User: What chemical problem does this site pose for an antibody?

Advisor: The target, an SHSP domain-containing protein from Methanosarcinaceae, presents strands where hydrophobic side chains lie among lysines, an arginine and glutamates. A binder has to cover the greasy parts while accommodating the charges beside them. All structures and outcomes here are computed, with binding judged from modelled interfaces rather than measured.

User: These are the sequences, numbered sequentially along each chain rather than by an antibody scheme.

Target: MVKMSPDIFSCSDDEGNLDIEIDMFGVKKENIELKMVEEGFFVRAKREETGVEYVGTYAFCCAVVPEKAVAKYVDGKLYVKVPYRESTETVDVKIQ

Starting Fv, the first baseline: VH: QVQLQESGPGLVKPSQTLSLTCTVSAYIMSDDDFWNWIRQHPGKGLEWIGYILIIGITEYNPSLKSRVTISRDTSKNQFSLKLSSVTAADTAVYYCARAENIDALDSWGQGTTLTVSS VL: DIQMTQSPSSLSASVGDRVTITCRASQNIDDYLAWYQQKPGKVPKPLIYSASTLQSGVPSRFSGSGSGTDFTLTISSLQPEDVATYFCHQYDLPPQTFGAGTKLELK

The predicted pose of the binder on its target:
């Protein structure tokens, strides 16, 4: 199997979610493995023709809530939406 | 080349928690690495325990999943195994090993023997 | 879980013999198969990965073949230092699993 890193695009939306788009052309939806933790994800899928597999690890800049992630595979792309974990602590910084 | 070394107590009493640490040297653990624990029972074959990625994703052998935790400490370039509620059946040589990506185990530690005895 | 059936469980051969060890997976694992050599009291040593790719530093008398479910490790001309136990390993799907091993001895 030749391993390929998929192209990954991500951006934040106005509602506090991370939106992720993963190019995974030529796979069956049932062959996609996506594992997520607060700090990132691992994705894996064999293409329908033999000899190639997408494999990728992606680290988030900010923690997410994996339990609330939603994923859809449409037209060769895997779309993932996951909310960020909120930070609640604010501090005043003194100037010296 | 990457070097791995297991460390731990050697002897543990039944019902206690085994704790092992693998120290990685000559190499900084990367996002693409799978950091594995494997064990070998006396006179028997090899059993895969599980792995961890540095982002924190783990996979465990279902036979051990209720008792096992694998963790990492990237600031120390280490990863660790905890196995709770040990019995004599957990007596084995424990190895840490690296795989780059979804690949074979290309680098192994020397192994550390754990004996479970009262 | 993917079961790895390795055969024979043991064999004896003479120096210079061609040795063949087989491993069968209970389902398709493509080429996600490795072979390891373990000498008594030593850690397993990688020999072959991706079913047929020789690990760096491994003598060319070792070769691997197969894809899918049926795999073979071949030693083209057995040497005394090849006395060991050999394990196959599938790393396609967790739990990763190993064959039970083949103990190779000299006659």
């Amino acid at each position: 199997m030749v391993k390929m890193s998929p192209d990954i695009f991500s951006c934040s939306d106005d509602e506090g979610n991370l939106d992720i788009e993963i190019d995974m052309f030529g796979v069956k939806k049932e062959n996609i493995e996506l594992k997520m933790v607060e700090e990132g994800f691992f994705v894996r899928a064999k293409r329908e023709e033999t000899g190639v597999e997408y494999v990728g690890t992606y680290a988030f800049c900010c923690a997410v809530v994996p339990e609330k992630a939603v994923a859809k595979y449409v037209d060769g792309k895997l779309y993932v939406k996951v909310p960020y974990r909120e930070s609640t602590e604010t501090v005043d910084v003194k100037i010296q | 080349q990457v070097q791995l070394q297991e460390s731990g107590p050697g002897l543990v009493k039944p019902s206690q928690t085994l704790s092992l640490t693998c120290t990685v040297s000559a190499y900084i653990m990367s996002d693409d690495d799978f950091w594995n624990w494997i064990r070998q029972h006396p006179g028997k074959g090899l059993e895969w325990i599980g792995y961890i990625l540095i982002i924190g994703i783990t996979e465990y052998n279902p036979s051990l999943k209720s008792r096992v935790t694998i963790s990492r400490d990237t600031s120390k370039n280490q990863f660790s195994l905890k196995l709770s509620s040990v019995t004599a059946a957990d007596t084995a040589v424990y190895y840490c090993a690296r795989a780059e990506n979804i690949d074979a185990l290309d680098s192994w530690g020397q192994g550390t023997t754990l004996t479970v005895s009262s | 879980d993917i079961q790895m059936t390795q055969s024979p469980s043991s064999l004896s051969a003479s120096v210079g013999d061609r040795v063949t060890i087989t491993c069968r997976a209970s389902q398709n694992i493509d080429d996600y198969l490795a072979w390891y050599q373990q000498k008594p009291g030593k850690v397993p040593k990688p020999l072959i990965y991706s079913a047929s790719t020789l690990q760096s530093g491994v003598p060319s008398r070792f070769s691997g073949s197969g894809s899918g479910t049926d795999f073979t490790l071949t030693i083209s001309s057995l040497q005394p230092e090849d006395v060991a136990t050999y394990f196959c390993h599938q790393y396609d799907l967790p739990p990763q699993t190993f064959g039970a091993g083949t103990k190779l001895e000299l006659k």

What happens in the first round, with heavy-chain I55L in CDR-H2 and light-chain Y32M in CDR-L1?

Advisor: The pair is predicted to bind worse. Heavy-chain I55 rests against target G40, F41 and T57, whereas leucine meets only A59. Light-chain methionine keeps target M1 but loses the tyrosine's packing on K3 and K46 and its hydrogen bond to E53. Either mutation could be responsible.

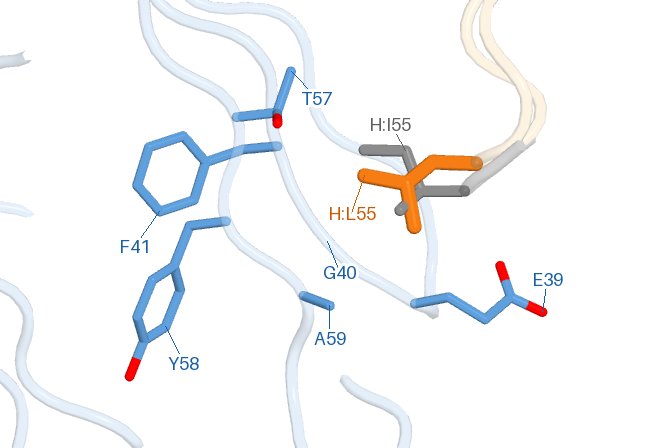
Heavy-chain I55L near target G40, F41, T57 and A59, with the old side chain gray, the new one orange and target residues blue. Throughout, dashed lines are the polar contacts of just the one model drawn; the description keeps to bonds found in a majority of the models.

User: And light-chain D30W with D92Q, in CDR-L1 and CDR-L3?

Advisor: By the model, this design is less likely to bind. Both aspartates form salt bridges, D30 with target K46 and D92 with R44 and K46. Tryptophan packs against M1 and K46, and glutamine keeps a backbone hydrogen bond to R44, but neither replaces the charge.

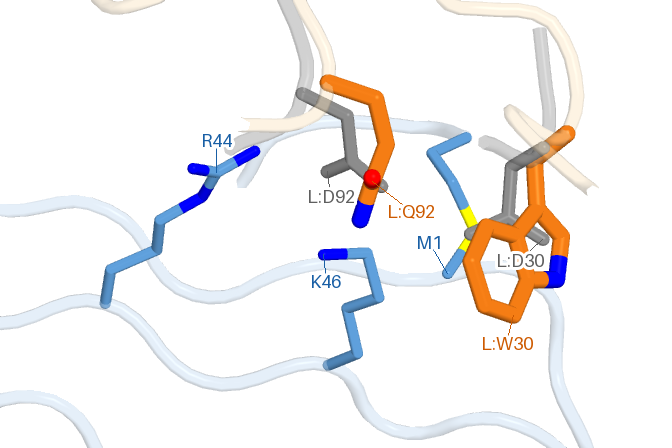
Light-chain D30W and D92Q with target M1, R44 and K46.

User: What about heavy-chain E59R, in CDR-H2?

Advisor: It is predicted to destabilize the complex severely. The glutamate pairs with target K35, despite sitting near E33. The arginine variant yields no reliable pose, so its contacts are unknown, but facing a lysine with positive charge is a plausible cause.

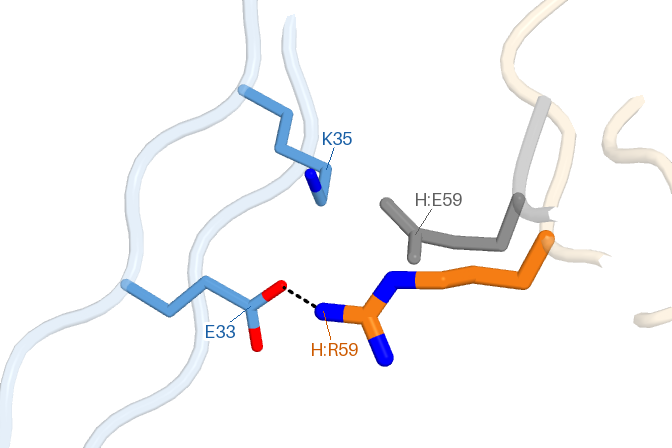
Heavy-chain E59R with target E33 and K35.

User: Light-chain D92T?

Advisor: Predicted binding is far worse. The backbone hydrogen bond to target R44 survives, but both salt bridges go, and heavy-chain I102 loses its hold on target K3 and F42. This single mutation suggests that the carboxylate anchors the basic patch.

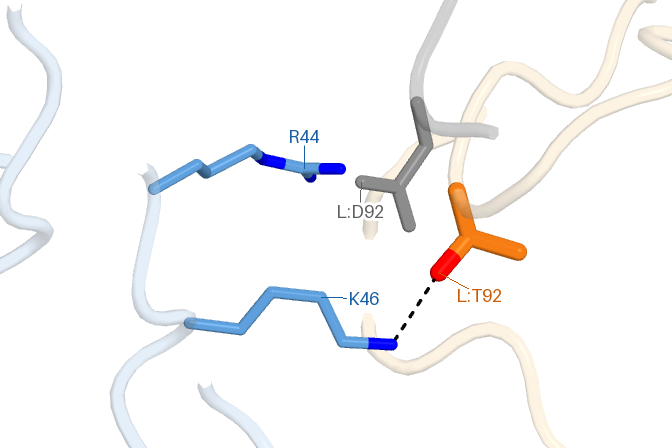
Light-chain D92T with target R44 and K46.

User: How does light-chain D30I fare?

Advisor: The model makes it less likely to bind. Isoleucine gives up target M1 and the K46 salt bridge, and only grazes R47. Contacts shift across both antibody chains, suggesting that the aspartate helps set the pose.

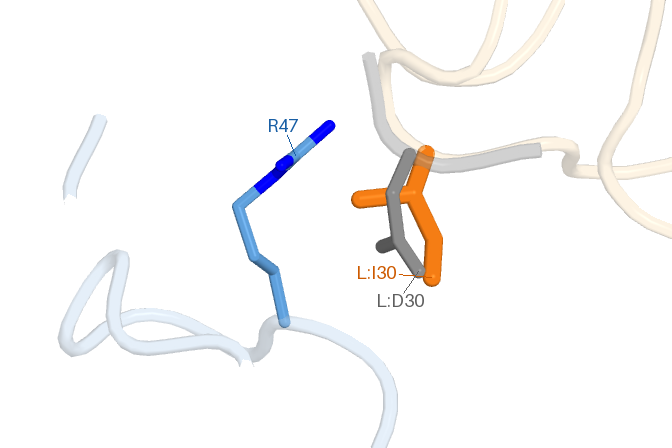
Light-chain D30I near target R47, with the old binder laid onto the new pose.

User: Next are heavy-chain D32G, in CDR-H1, and light-chain Y32F.

Advisor: Together they are predicted to bind far worse, and no dependable pose emerges. The aspartate only brushes target T57, but glycine could loosen its loop, while phenylalanine lacks the hydroxyl that bonds to target E53. These effects cannot be separated.

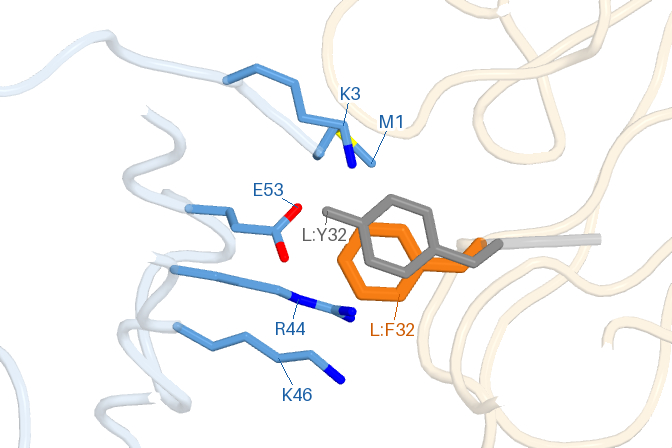
Light-chain Y32F with target M1, K3, K46 and E53.

User: And heavy-chain I102E, in CDR-H3, with light-chain L93Q, in CDR-L3?

Advisor: This design is much less likely to bind, by the model. Glutamate gains a salt bridge to target R44 but abandons the isoleucine's packing on F42 and V55 and its backbone bond to K3. Light-chain 93 loses a marginal touch on R44. A charge probably suits that hydrophobic patch poorly, though neither mutation is isolated.

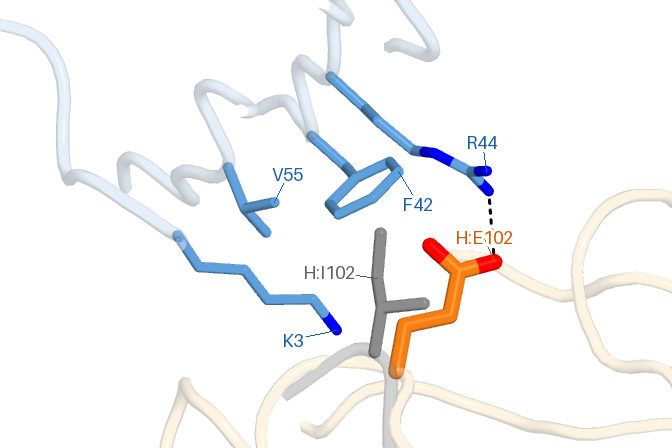
Heavy-chain I102E with target K3, F42, R44 and V55.

User: What does heavy-chain D31M do in CDR-H1?

Advisor: It is predicted to stabilize the complex, and it joins the baseline. Where aspartate hardly reaches target T57, methionine lies along T57, Y58 and A59. A longer, flexible, nonpolar side chain seems to cover surface that was going unused.

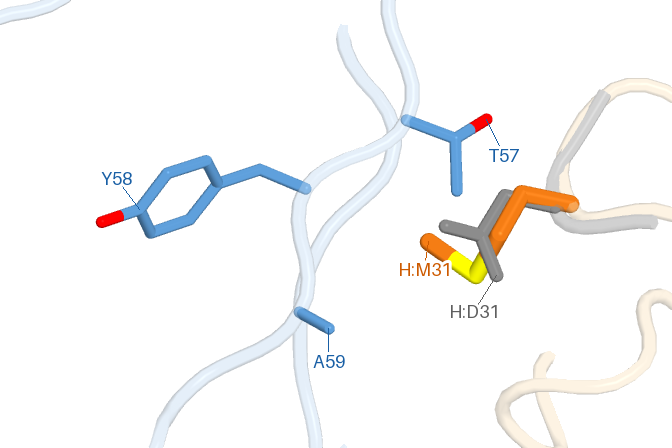
Heavy-chain D31M with target T57, Y58 and A59.

User: Heavy-chain F34W, in CDR-H1, with light-chain D92E?

Advisor: The prediction is for worse binding. Tryptophan still meets target F42, and glutamate keeps both salt bridges to R44 and K46. Heavy-chain I102 loses its backbone bond to target K3, while D103 gains a salt bridge there. Added bulk may matter, but the contacts offer no clear explanation.

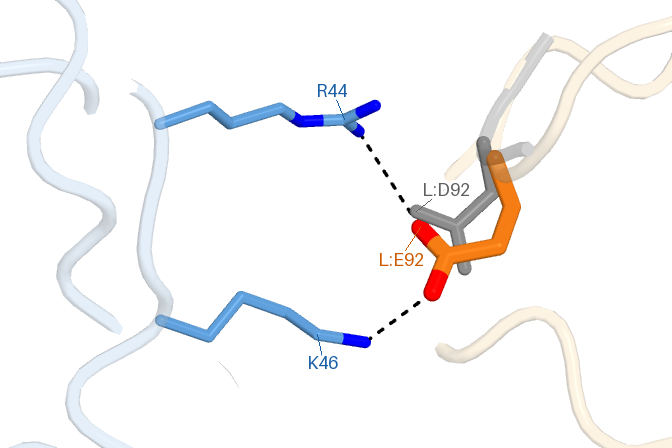
Light-chain D92E with target R44 and K46.

User: And heavy-chain I102Y?

Advisor: Predicted binding is essentially unchanged, so the baseline stays. Tyrosine retains target F42 and R44 but loses V55 and the backbone bond to K3. A new salt bridge from heavy-chain D103 to K3 may compensate.

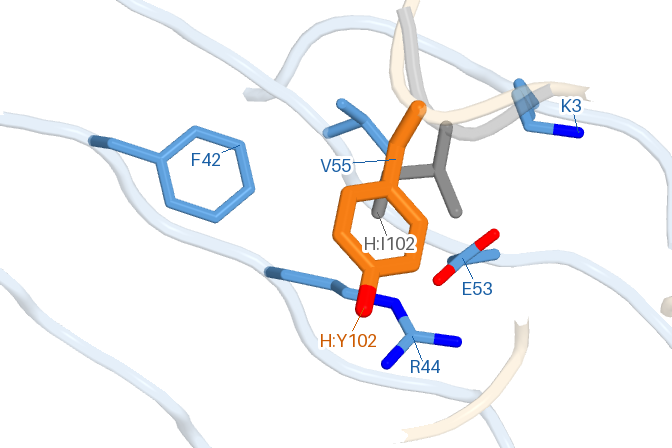
Heavy-chain I102Y with target K3, F42, R44 and V55.

User: What about light-chain Y32N?

Advisor: It is predicted to destabilize the complex. The tyrosine's packing on target M1 and K46 and its bond to E53 give way to glancing contacts, and light-chain D92 loses its salt bridge to R44. Asparagine is polar but probably too short.

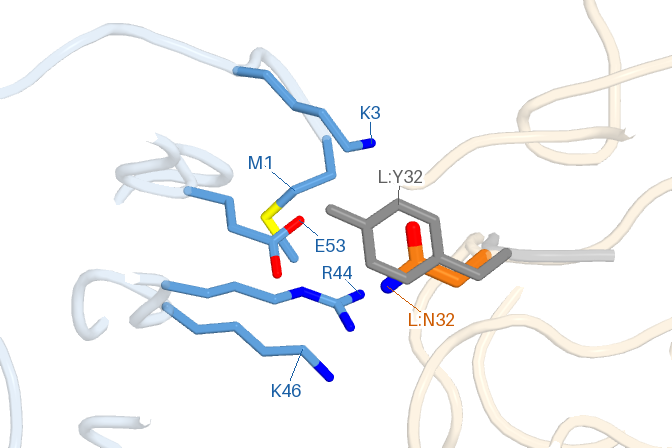
Light-chain Y32N with target M1, R44, K46 and E53.

User: Heavy-chain E59D?

Advisor: The design becomes less likely to bind, by the model. Aspartate still pairs with target K35, but heavy-chain I102 loses target K3 and V55. Perhaps the shorter acid keeps its salt bridge only by shifting the binder.

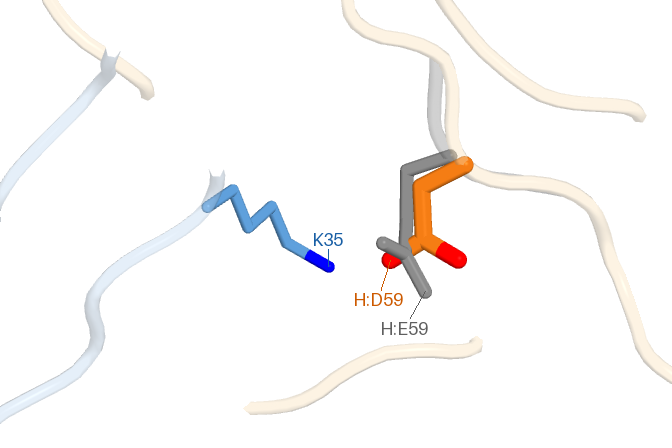
Heavy-chain E59D with target K35.

User: And light-chain Y32P?

Advisor: A large destabilization is predicted. Proline touches target K46 but loses M1 and E53. Besides lacking the aromatic ring and hydroxyl, it constrains the backbone and may distort CDR-L1.

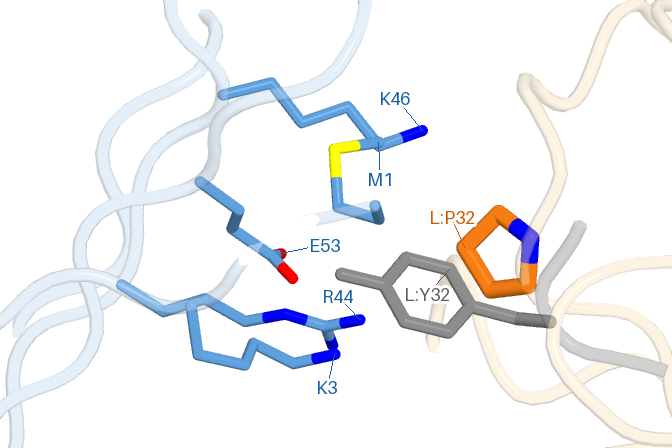
Light-chain Y32P with target M1, K46 and E53.

User: What follows from heavy-chain I55V and I102V together?

Advisor: They are about as likely to bind as the baseline, by the model, and are not kept. V55 trades target G40 and F41 for A59 while retaining T57. Heavy-chain V102 holds target K3, F42 and R44 but no longer reaches the target's V55. Smaller branched hydrophobes appear tolerated.

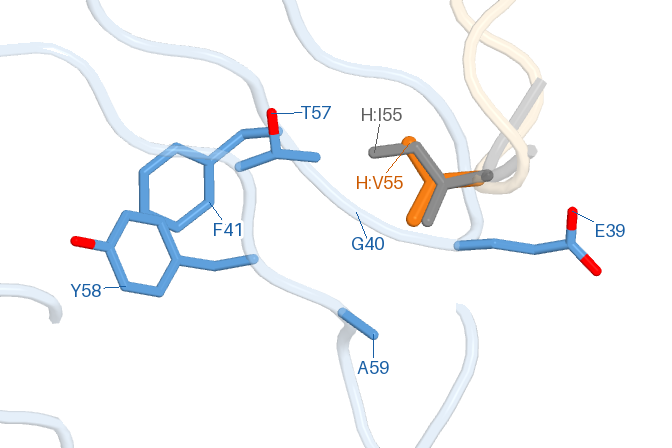
Heavy-chain I55V with target G40, F41, T57 and A59.

User: Heavy-chain I57F, in CDR-H2?

Advisor: The model sees no real change in stability, and the baseline stands. Phenylalanine keeps the isoleucine's contacts with target K35, V37 and F42 but drops F41. The ring apparently fits without adding anything.

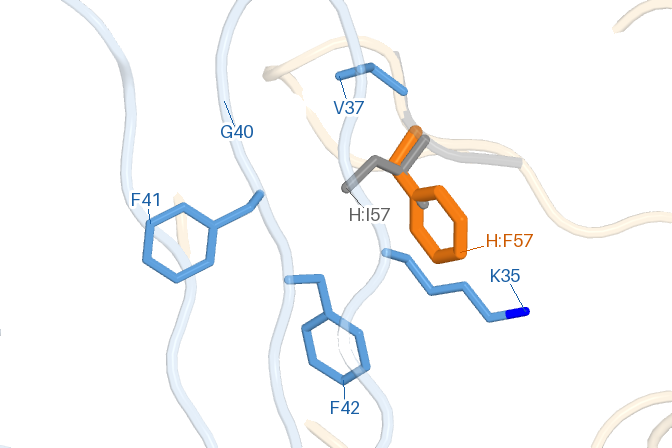
Heavy-chain I57F with target K35, V37, F41 and F42.

User: And heavy-chain I57L?

Advisor: Leucine is predicted to bind better and is carried forward. It also keeps target K35, V37 and F42 and drops F41, while heavy-chain I55 gains target A59. Phenylalanine does the same, so the contacts do not explain the gain; a subtler fit of shape may.

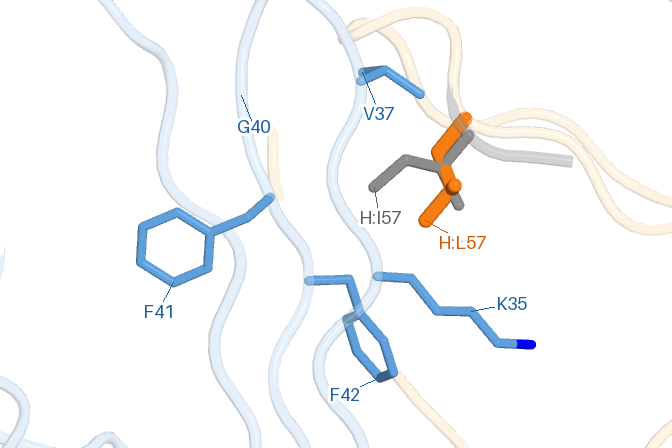
Heavy-chain I57L with target K35, V37, F41 and F42.

User: What about heavy-chain F34L with I102Y?

Advisor: The pair is predicted to stabilize the complex, and both enter the baseline. L34 lets go of target F42. Y102 leaves R44, packs against target K3, F42, V55 and G56, and hydrogen-bonds to T57, including its backbone. Since I102Y alone makes little difference on the earlier baseline, the smaller L34 may give the ring room, although I57L is now present too.

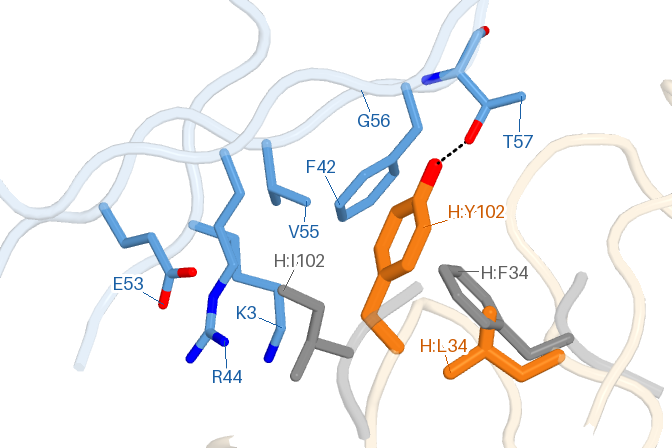
Heavy-chain I102Y and F34L with target K3, F42, V55, G56 and T57.

User: And heavy-chain Y102F with light-chain D30S?

Advisor: That combination is predicted to bind worse. Phenylalanine keeps target F42, V55 and G56 but loses K3 and the hydrogen bonds to T57. Serine reduces the K46 salt bridge to a hydrogen bond. Either loss could account for the result.

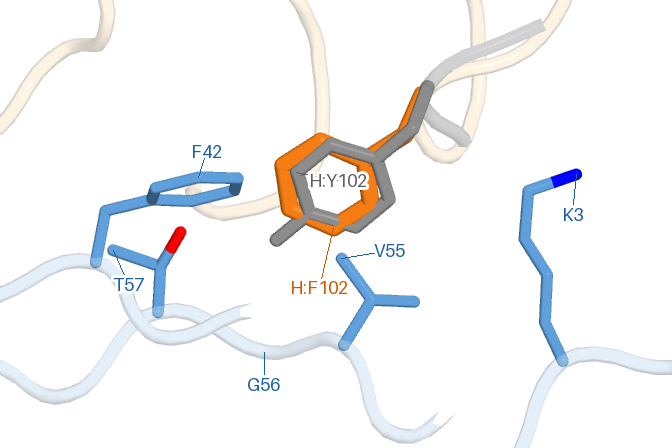
Heavy-chain Y102F with target K3, F42, V55, G56 and T57.

User: Which design comes out best overall?

Advisor: It carries heavy-chain D31M, F34L, I57L and I102Y, with the light chain unchanged. It has a confidently modelled interface and is predicted to bind far better than the start.

Final Fv: VH: QVQLQESGPGLVKPSQTLSLTCTVSAYIMSMDDLWNWIRQHPGKGLEWIGYILIIGLTEYNPSLKSRVTISRDTSKNQFSLKLSSVTAADTAVYYCARAENYDALDSWGQGTTLTVSS VL: DIQMTQSPSSLSASVGDRVTITCRASQNIDDYLAWYQQKPGKVPKPLIYSASTLQSGVPSRFSGSGSGTDFTLTISSLQPEDVATYFCHQYDLPPQTFGAGTKLELK

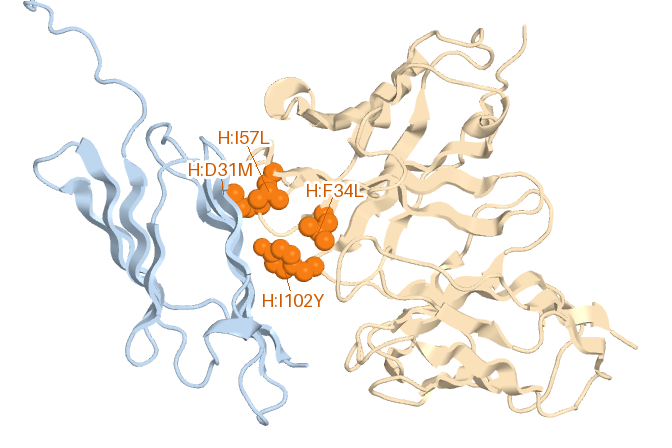
The final complex, with the target pale blue, the binder pale orange and side chains that differ from the start as orange spheres.

User: So what does this target want from a binder?

Advisor: The predictions favor a hydrophobic center flanked by acids. On the heavy chain, that means methionine at 31 over target T57 and A59, a branched hydrophobe at 55, and leucine at 57 against target V37 and F42. Tyrosine at 102, accompanied by leucine at 34, both covers target F42 and V55 and bonds to T57.

Around them, heavy-chain E59 pairs with target K35, light-chain D30 and D92 engage target K46 and R44, and light-chain Y32 supplies a ring for target M1 and K46 and a hydroxyl for E53. The predictions argue against neutralizing or reversing those acids, shortening heavy-chain E59, replacing light-chain Y32 and, less certainly, putting a charge at heavy-chain 102.